User: The target is a phage tail collar domain from the Terrabacteria group: MDPLLGDLELFPYGFAPAHWMECAGQILGISQNQALYSLIGTTFGGNGTTTFMLPNIPEDKCPYGMRYYICIQGMYPSRN

The starting binder is a nanobody: QVQLQESGGGLVQAGGSLRLSCAASGTTVSNNLTGWYRQAPGKEREFVATILVRGRLEYADSVKGRFTISRDNAKNTVYLQMNSLKPEDTAVYYCAVLDVYLSETWYWGQGTQVTVSS

A model of the two together, with the target as the first chain:
């Protein structure tokens, strides 16, 4: 099943698989991540003009030594 | 061809209200990020309010509690209700759509002037 853009997943790998980023509160540019910005906006921070932020889910909030990752390149979620 | 047409700007005294409208064609407001940005003389364009694709409303801190963004999907129109206006709200207000389906690009209206006198 193909991931949707903005999906959150727990992964055990210790590295971000292709098309995913660790949920570590990174600042992203809106112009380079327009589709993701359209979905999550500034929910997790950023100025809403040039920047937004990813969720920050630290290791102690994650089970079994896993980490949360967000899909930064995937199918755009469709509305019904 | 995407077109955005703003209306509702004007001159108003401090404490007053205005309602801005943005009629869209060539894109849909219900499926895309839509919102309002403003640019005061000598300043950079800044975020005011948006409706995310999932329907979540977001506001700049400077307008929270005073401005309300909404949309009418049947009319393909986005609104900005501006209450308790202050002289610092004086700016050209731009309607914007980020159309992720057509070309993943921003479309902008021509802008409407809002002037708040003290």
């Amino acid at each position: 099943m193909d991931p949707l853009l903005g999906d959150l997943e727990l992964f055990p790998y210790g590295f971000a698989p292709a098309h995913w980023m660790e949920c570590a509160g990174q600042i992203l540019g809106i112009s380079q991540n327009q589709a993701l910005y359209s979905l999550i906006g500034t929910t997790f921070g950023g100025n809403g003009t040039t920047t937004f932020m990813l969720p920050n889910i630290p290791e102690d909030k994650c089970p079994y030594g896993m980490r949360y990752y967000i899909c930064i390149q995937g199918m755009y979620p469709s509305r019904n | 061809q995407v077109q955005l047409q703003e209306s509702g700007g004007g001159l108003v005294q401090a404490g007053g209200s205005l309602r801005l409208s943005c009629a869209a064609s060539g894109t849909t407001v219900s499926n895309n990020l839509t919102g309002w940005y403003r640019q005061a003389p000598g300043k950079e364009r800044e975020f005011v309010a948006t409706i995310l694709v999932r329907g979540r409303l977001e506001y700049a801190d400077s307008v929270k509690g005073r401005f309300t963004i909404s949309r009418d999907n049947a009319k393909n129109t986005v609104y900005l209700q501006m209450n308790s206006l202050k002289p610092e709200d004086t700016a050209v207000y731009y309607c914007a759509v980020l159309d992720v389906y057509l070309s993943e690009t921003w479309y902008w209206g021509q802008g409407t002037q809002v002037t708040v006198s003290s």

How does it sit?

Expert: All structures and outcomes here are computed, not measured. Numbering is sequential along each chain, not an antibody scheme. The binder covers the target's helical stretch around Q34 to I40 and neighbouring loops. CDR1 meets target Y37, S38 and R79, CDR2 runs along S38 to T43, and CDR3 reaches Q34, A35, Y37 and Y76. Framework F47 rests against target G48 and T49.

User: Binder L52, in CDR2, lies against target I40 and G41. After L to M at position 52, does binding go down?

Expert: Yes, it is predicted to drop. The candidate has no reliable pose, so its contacts are unknown. Flexible, unbranched methionine may fit less snugly.

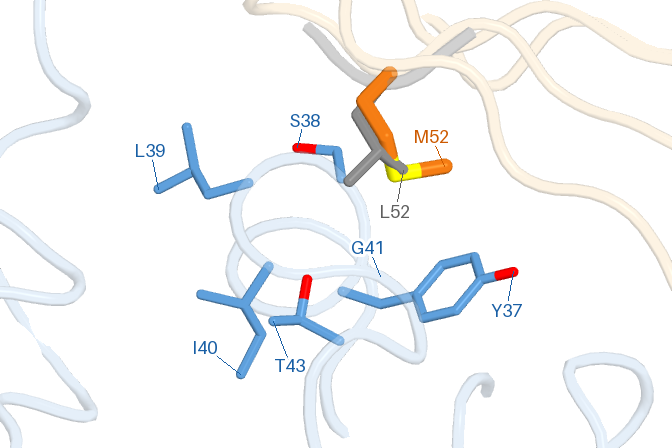
L to M at position 52 near target I40 and G41, with the old side chain gray, the new one orange and target residues blue. In every panel, a dashed line is a polar contact in that particular model; the text goes by what most predictions agree on, which may be fewer bonds.

User: Binder S30, in CDR1, makes a backbone hydrogen bond to target R79. Rate S to Q at position 30 as positive, negative or null for affinity.

Expert: Null, by prediction. The bond survives, presumably because it needs no particular side chain, though binder V53 loses touch with target L39.

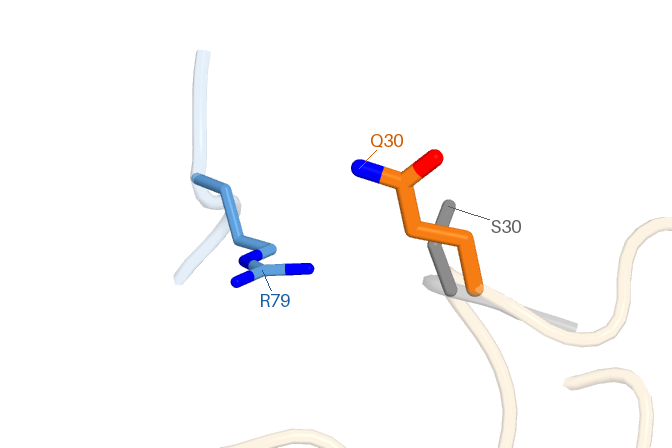
S to Q at position 30, beside target R79.

User: Back to binder L52, against target I40 and G41. Before I order L to V at position 52, does it hurt binding?

Expert: No, it is modelled as essentially neutral. Valine touches target L39 instead, and binder E58 loses some contact with target G41 and T42. A smaller branched side chain seems tolerable. The parent sequence stays unchanged.

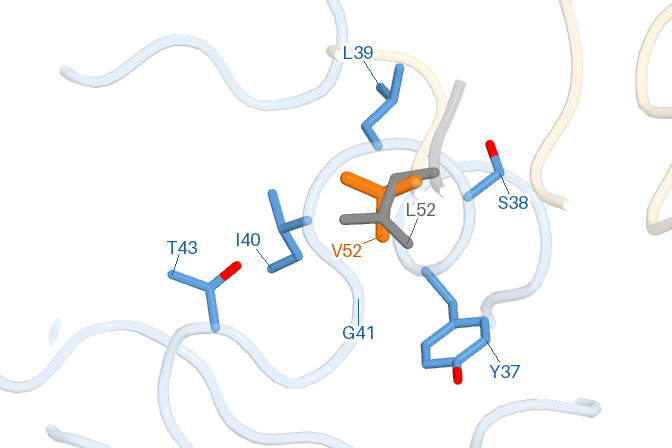
L to V at position 52, with target Y37 to G41 and T43.

User: Binder R54, in CDR2, only grazes target L39 and R79. Does R to F at position 54 bind tighter or looser than the parent sequence?

Expert: Tighter, as predicted. The ring settles against target L39, P77 and R79, although a few contacts elsewhere lapse. It probably covers nonpolar surface while removing a positive charge near R79. This becomes the parent sequence.

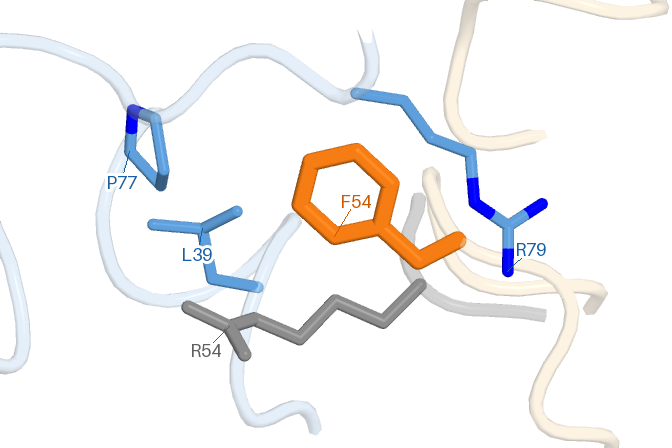
R to F at position 54, with target L39, P77 and R79.

User: Binder E104, in CDR3, hydrogen-bonds through its backbone to target Q34 and also bonds to the backbone of A35. Is E to D at position 104 harmful or helpful?

Expert: Helpful, the predictions say. Aspartate keeps the backbone bond and trades the A35 bond for another to Q34, while binder V100 regains contact with target A35. The shorter side chain seems to place the same charge better. The mutation is carried forward.

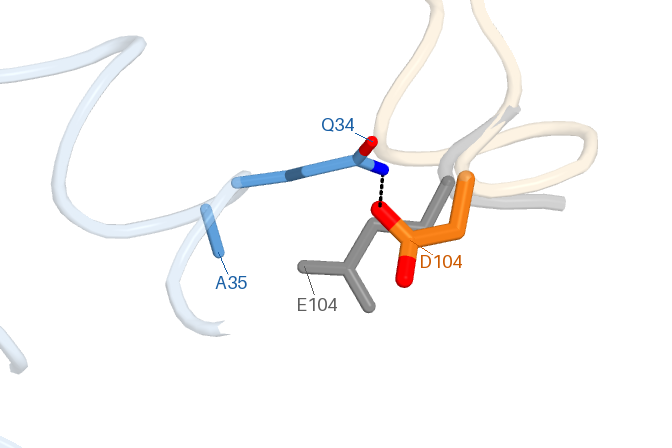
E to D at position 104, with target Q34 and A35.

User: Binder L33, in CDR1, rests on target Y37 and S38. Does binding fall after L to P at position 33?

Expert: Yes, predicted binding falls sharply, and no dependable pose emerges. Proline lacks leucine's reach and restricts the backbone, and either could matter.

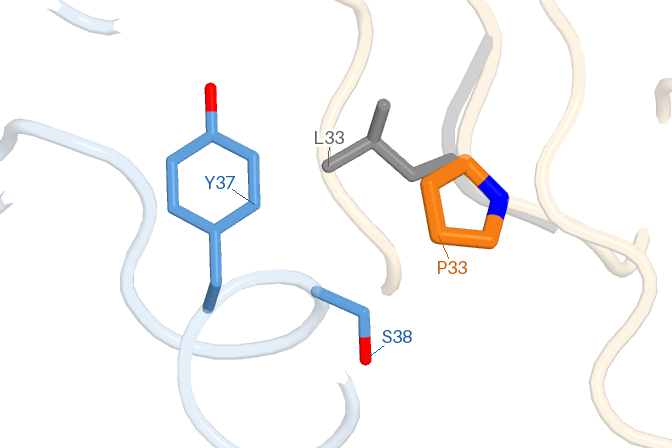
L to P at position 33, overlaid on the parent's pose, with target Y37 and S38.

User: Binder V100, in CDR3, touches target A35 and Y76. How would you rate V to Q at position 100?

Expert: Negative for predicted affinity. Glutamine touches the same residues, but binder Y101 loses target Y76. A longer, polar side chain may suit this largely nonpolar spot poorly and disturb its neighbour.

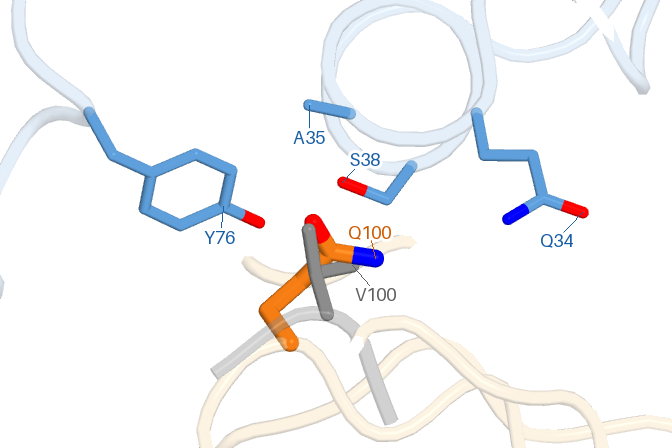
V to Q at position 100, with target Q34, A35, S38 and Y76.

User: Binder V53, in CDR2, leans on target S38, and their backbones share a hydrogen bond. If I order V to S at position 53, does binding suffer?

Expert: No, it is expected to hold about level. Serine keeps that bond and adds others to target S38 and Y76. These may only repay the lost packing and the cost of shedding water. Valine stays.

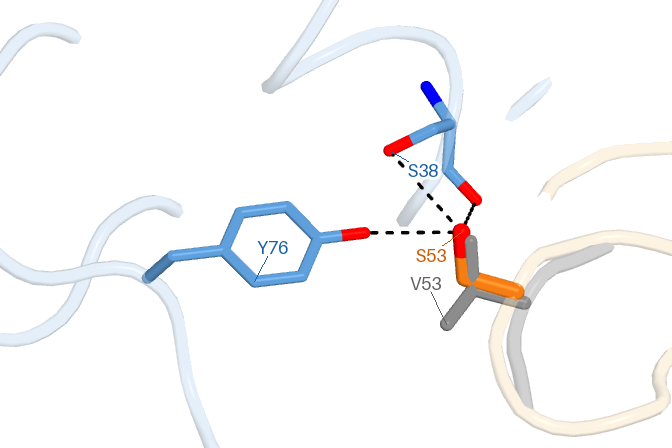
V to S at position 53, with target S38 and Y76.

User: Binder L52 still sits on target I40 and G41. Is the candidate with L to F at position 52 tighter or looser?

Expert: Looser, in the model. The ring contacts target Y37, S38 and G41. Binder R56 gains bonds to the target backbone at L39 and I40, but binder V53 loses its packing and backbone bond with S38. Taken with methionine and valine, this suggests that the position prefers a compact, branched side chain.

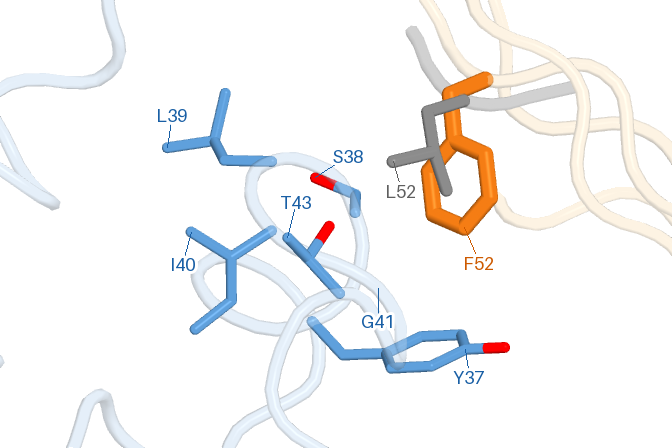
L to F at position 52, with target Y37 to G41 and T43.

User: Binder L98, in CDR3, packs against target Q34. Does L to I at position 98 help or harm?

Expert: It is predicted to harm. Isoleucine touches target Y37 and S38 instead. The binder's own Y37 gains bonds to target Y37 and G48, but binder D104 and W106 each lose one to Q34. Branching nearer the backbone may shift CDR3 away from that residue.

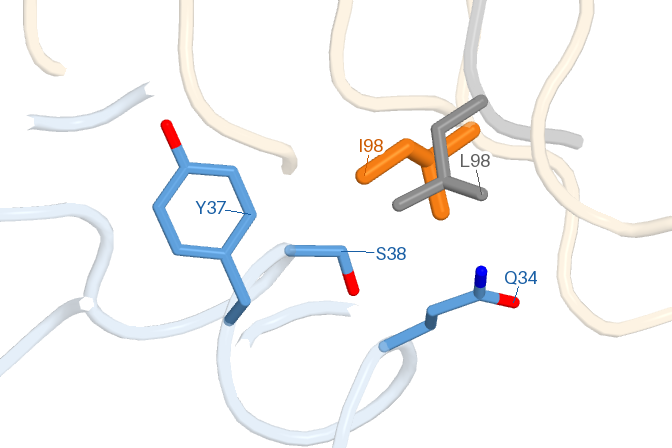
L to I at position 98, with target Q34, Y37 and S38.

User: Binder E58, in CDR2, touches target G41 and T42 and hydrogen-bonds to T42 and T43. Does E to N at position 58 send binding down?

Expert: No, predicted binding rises greatly. Asparagine makes fewer contacts but still packs against T42 and bonds to its backbone and to T43. Binder V53 gains target Y76 and binder F54 gains S78, while binder R56 loses a bond to T43. A short, neutral amide may serve this loop without the cost of burying a charge. This is the new parent sequence.

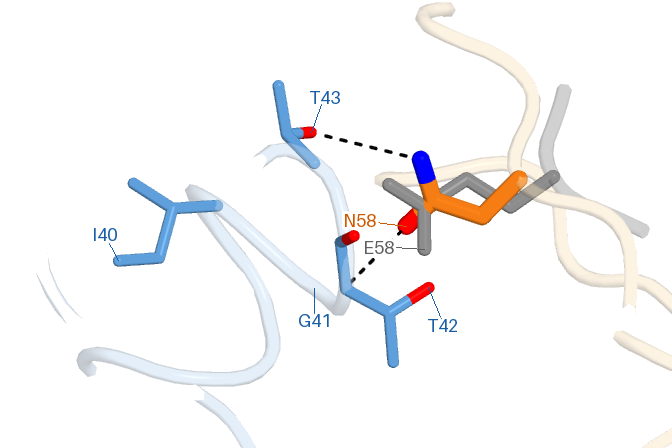
E to N at position 58, with target I40, G41, T42 and T43.

User: Binder L33 still lies on target Y37 and S38. Is L to A at position 33 positive, negative or null?

Expert: Negative, by prediction. Alanine keeps S38 but no longer reaches target Y37, and a new bond from binder Y37 to the backbone of target G48 evidently does not compensate. As with proline, losing leucine's reach is a plausible cause.

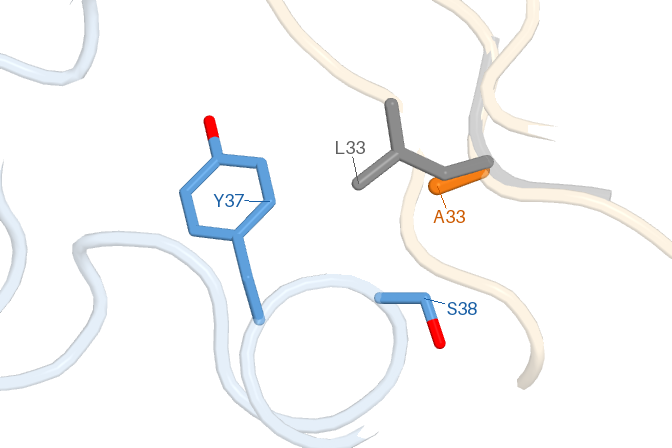
L to A at position 33, with target Y37 and S38.

User: Binder R56, in CDR2, rests against target T43. Would ordering R to H at position 56 cost me binding?

Expert: No, the computed effect is about neutral. Histidine makes no lasting target contact, which suggests that the arginine contributes little.

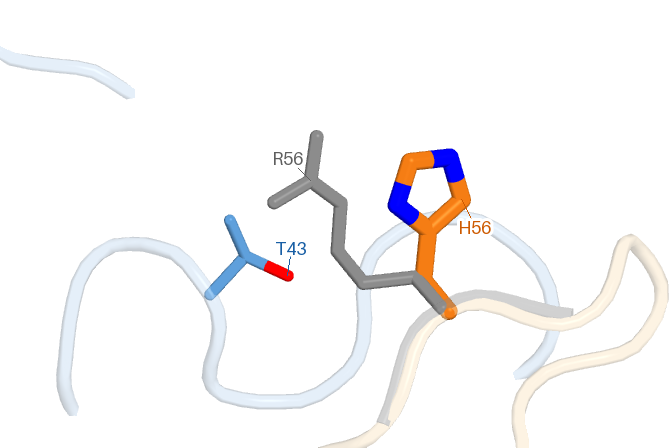
R to H at position 56, with target T43.

User: With binder R56 still on target T43, does R to I at position 56 tighten or loosen binding?

Expert: Neither; predicted affinity roughly matches the parent sequence. Isoleucine only brushes T43 and probably finds little nonpolar surface to cover.

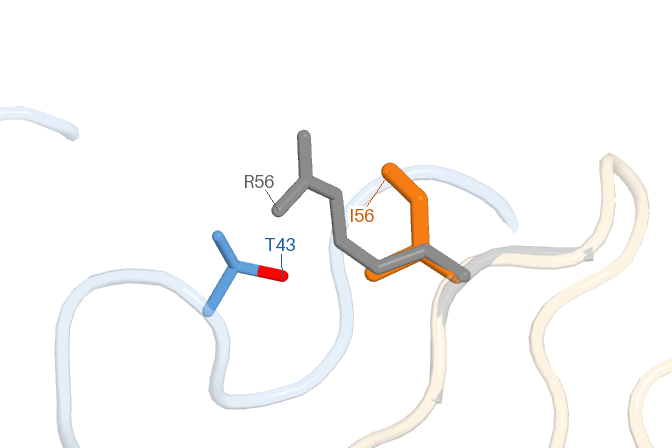
R to I at position 56, with target T43.

User: Binder Y101, in CDR3, lies against target Y76. Is Y to H at position 101 helpful or harmful?

Expert: Neither, in the model. Histidine keeps the contact, so a smaller ring seems sufficient. Tyrosine stays.

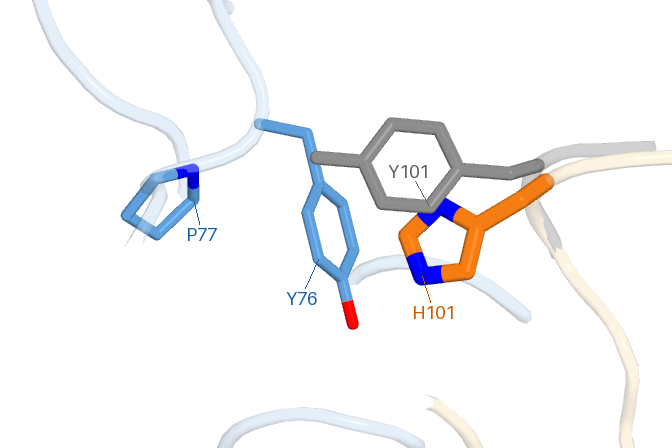
Y to H at position 101, with target Y76 and P77.

User: Again take binder R56, against target T43. After R to L at position 56, does binding drop?

Expert: No, it is predicted to stay about level. Leucine just skims T43, and binder V53 loses target Y76. Like histidine and isoleucine, it suggests that this side chain matters little.

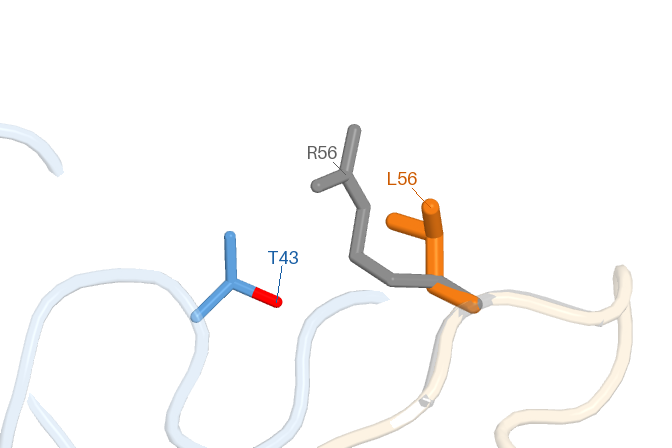
R to L at position 56, with target T43.

User: Which design comes out best?

Expert: The one combining R to F at position 54, E to D at position 104 and E to N at position 58. It is predicted to bind far better than the starting design, with a confidently modelled interface.

Its sequence is: QVQLQESGGGLVQAGGSLRLSCAASGTTVSNNLTGWYRQAPGKEREFVATILVFGRLNYADSVKGRFTISRDNAKNTVYLQMNSLKPEDTAVYYCAVLDVYLSDTWYWGQGTQVTVSS

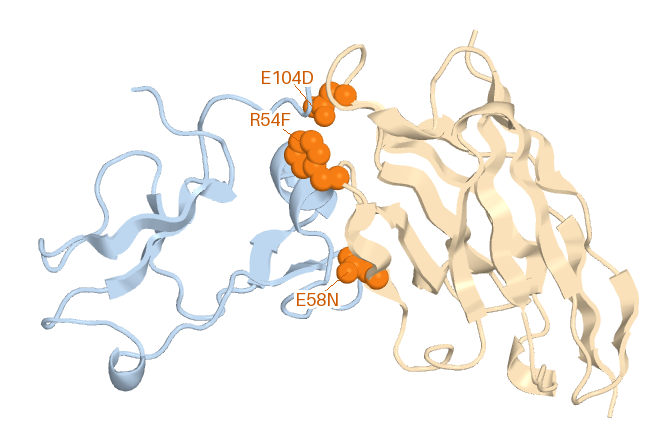
The final complex, with the target pale blue, the binder pale orange and side chains that differ from the start as orange spheres.

User: What does this target want from a binder?

Expert: In CDR2, the predictions favor phenylalanine at 54 against target L39 and P77 to R79, and neutral asparagine at 58 beside target T42 and T43. They favor leucine or valine at 52, and preserving the backbone bond from 53 to target S38, which valine and serine both allow.

In CDR1, they favor leucine at 33, reaching target Y37. In CDR3, they favor L98, D104 and W106 gathered around target Q34, with small, nonpolar V100 against target A35 and Y76. Binder positions 30, 56 and 101 tolerate the substitutions tried.

They argue against proline or alanine at 33, methionine or phenylalanine at 52, isoleucine at 98 and glutamine at 100. Extra hydrogen bonds alone do not ensure better predicted binding, particularly when existing ones to target Q34 or S38 are lost.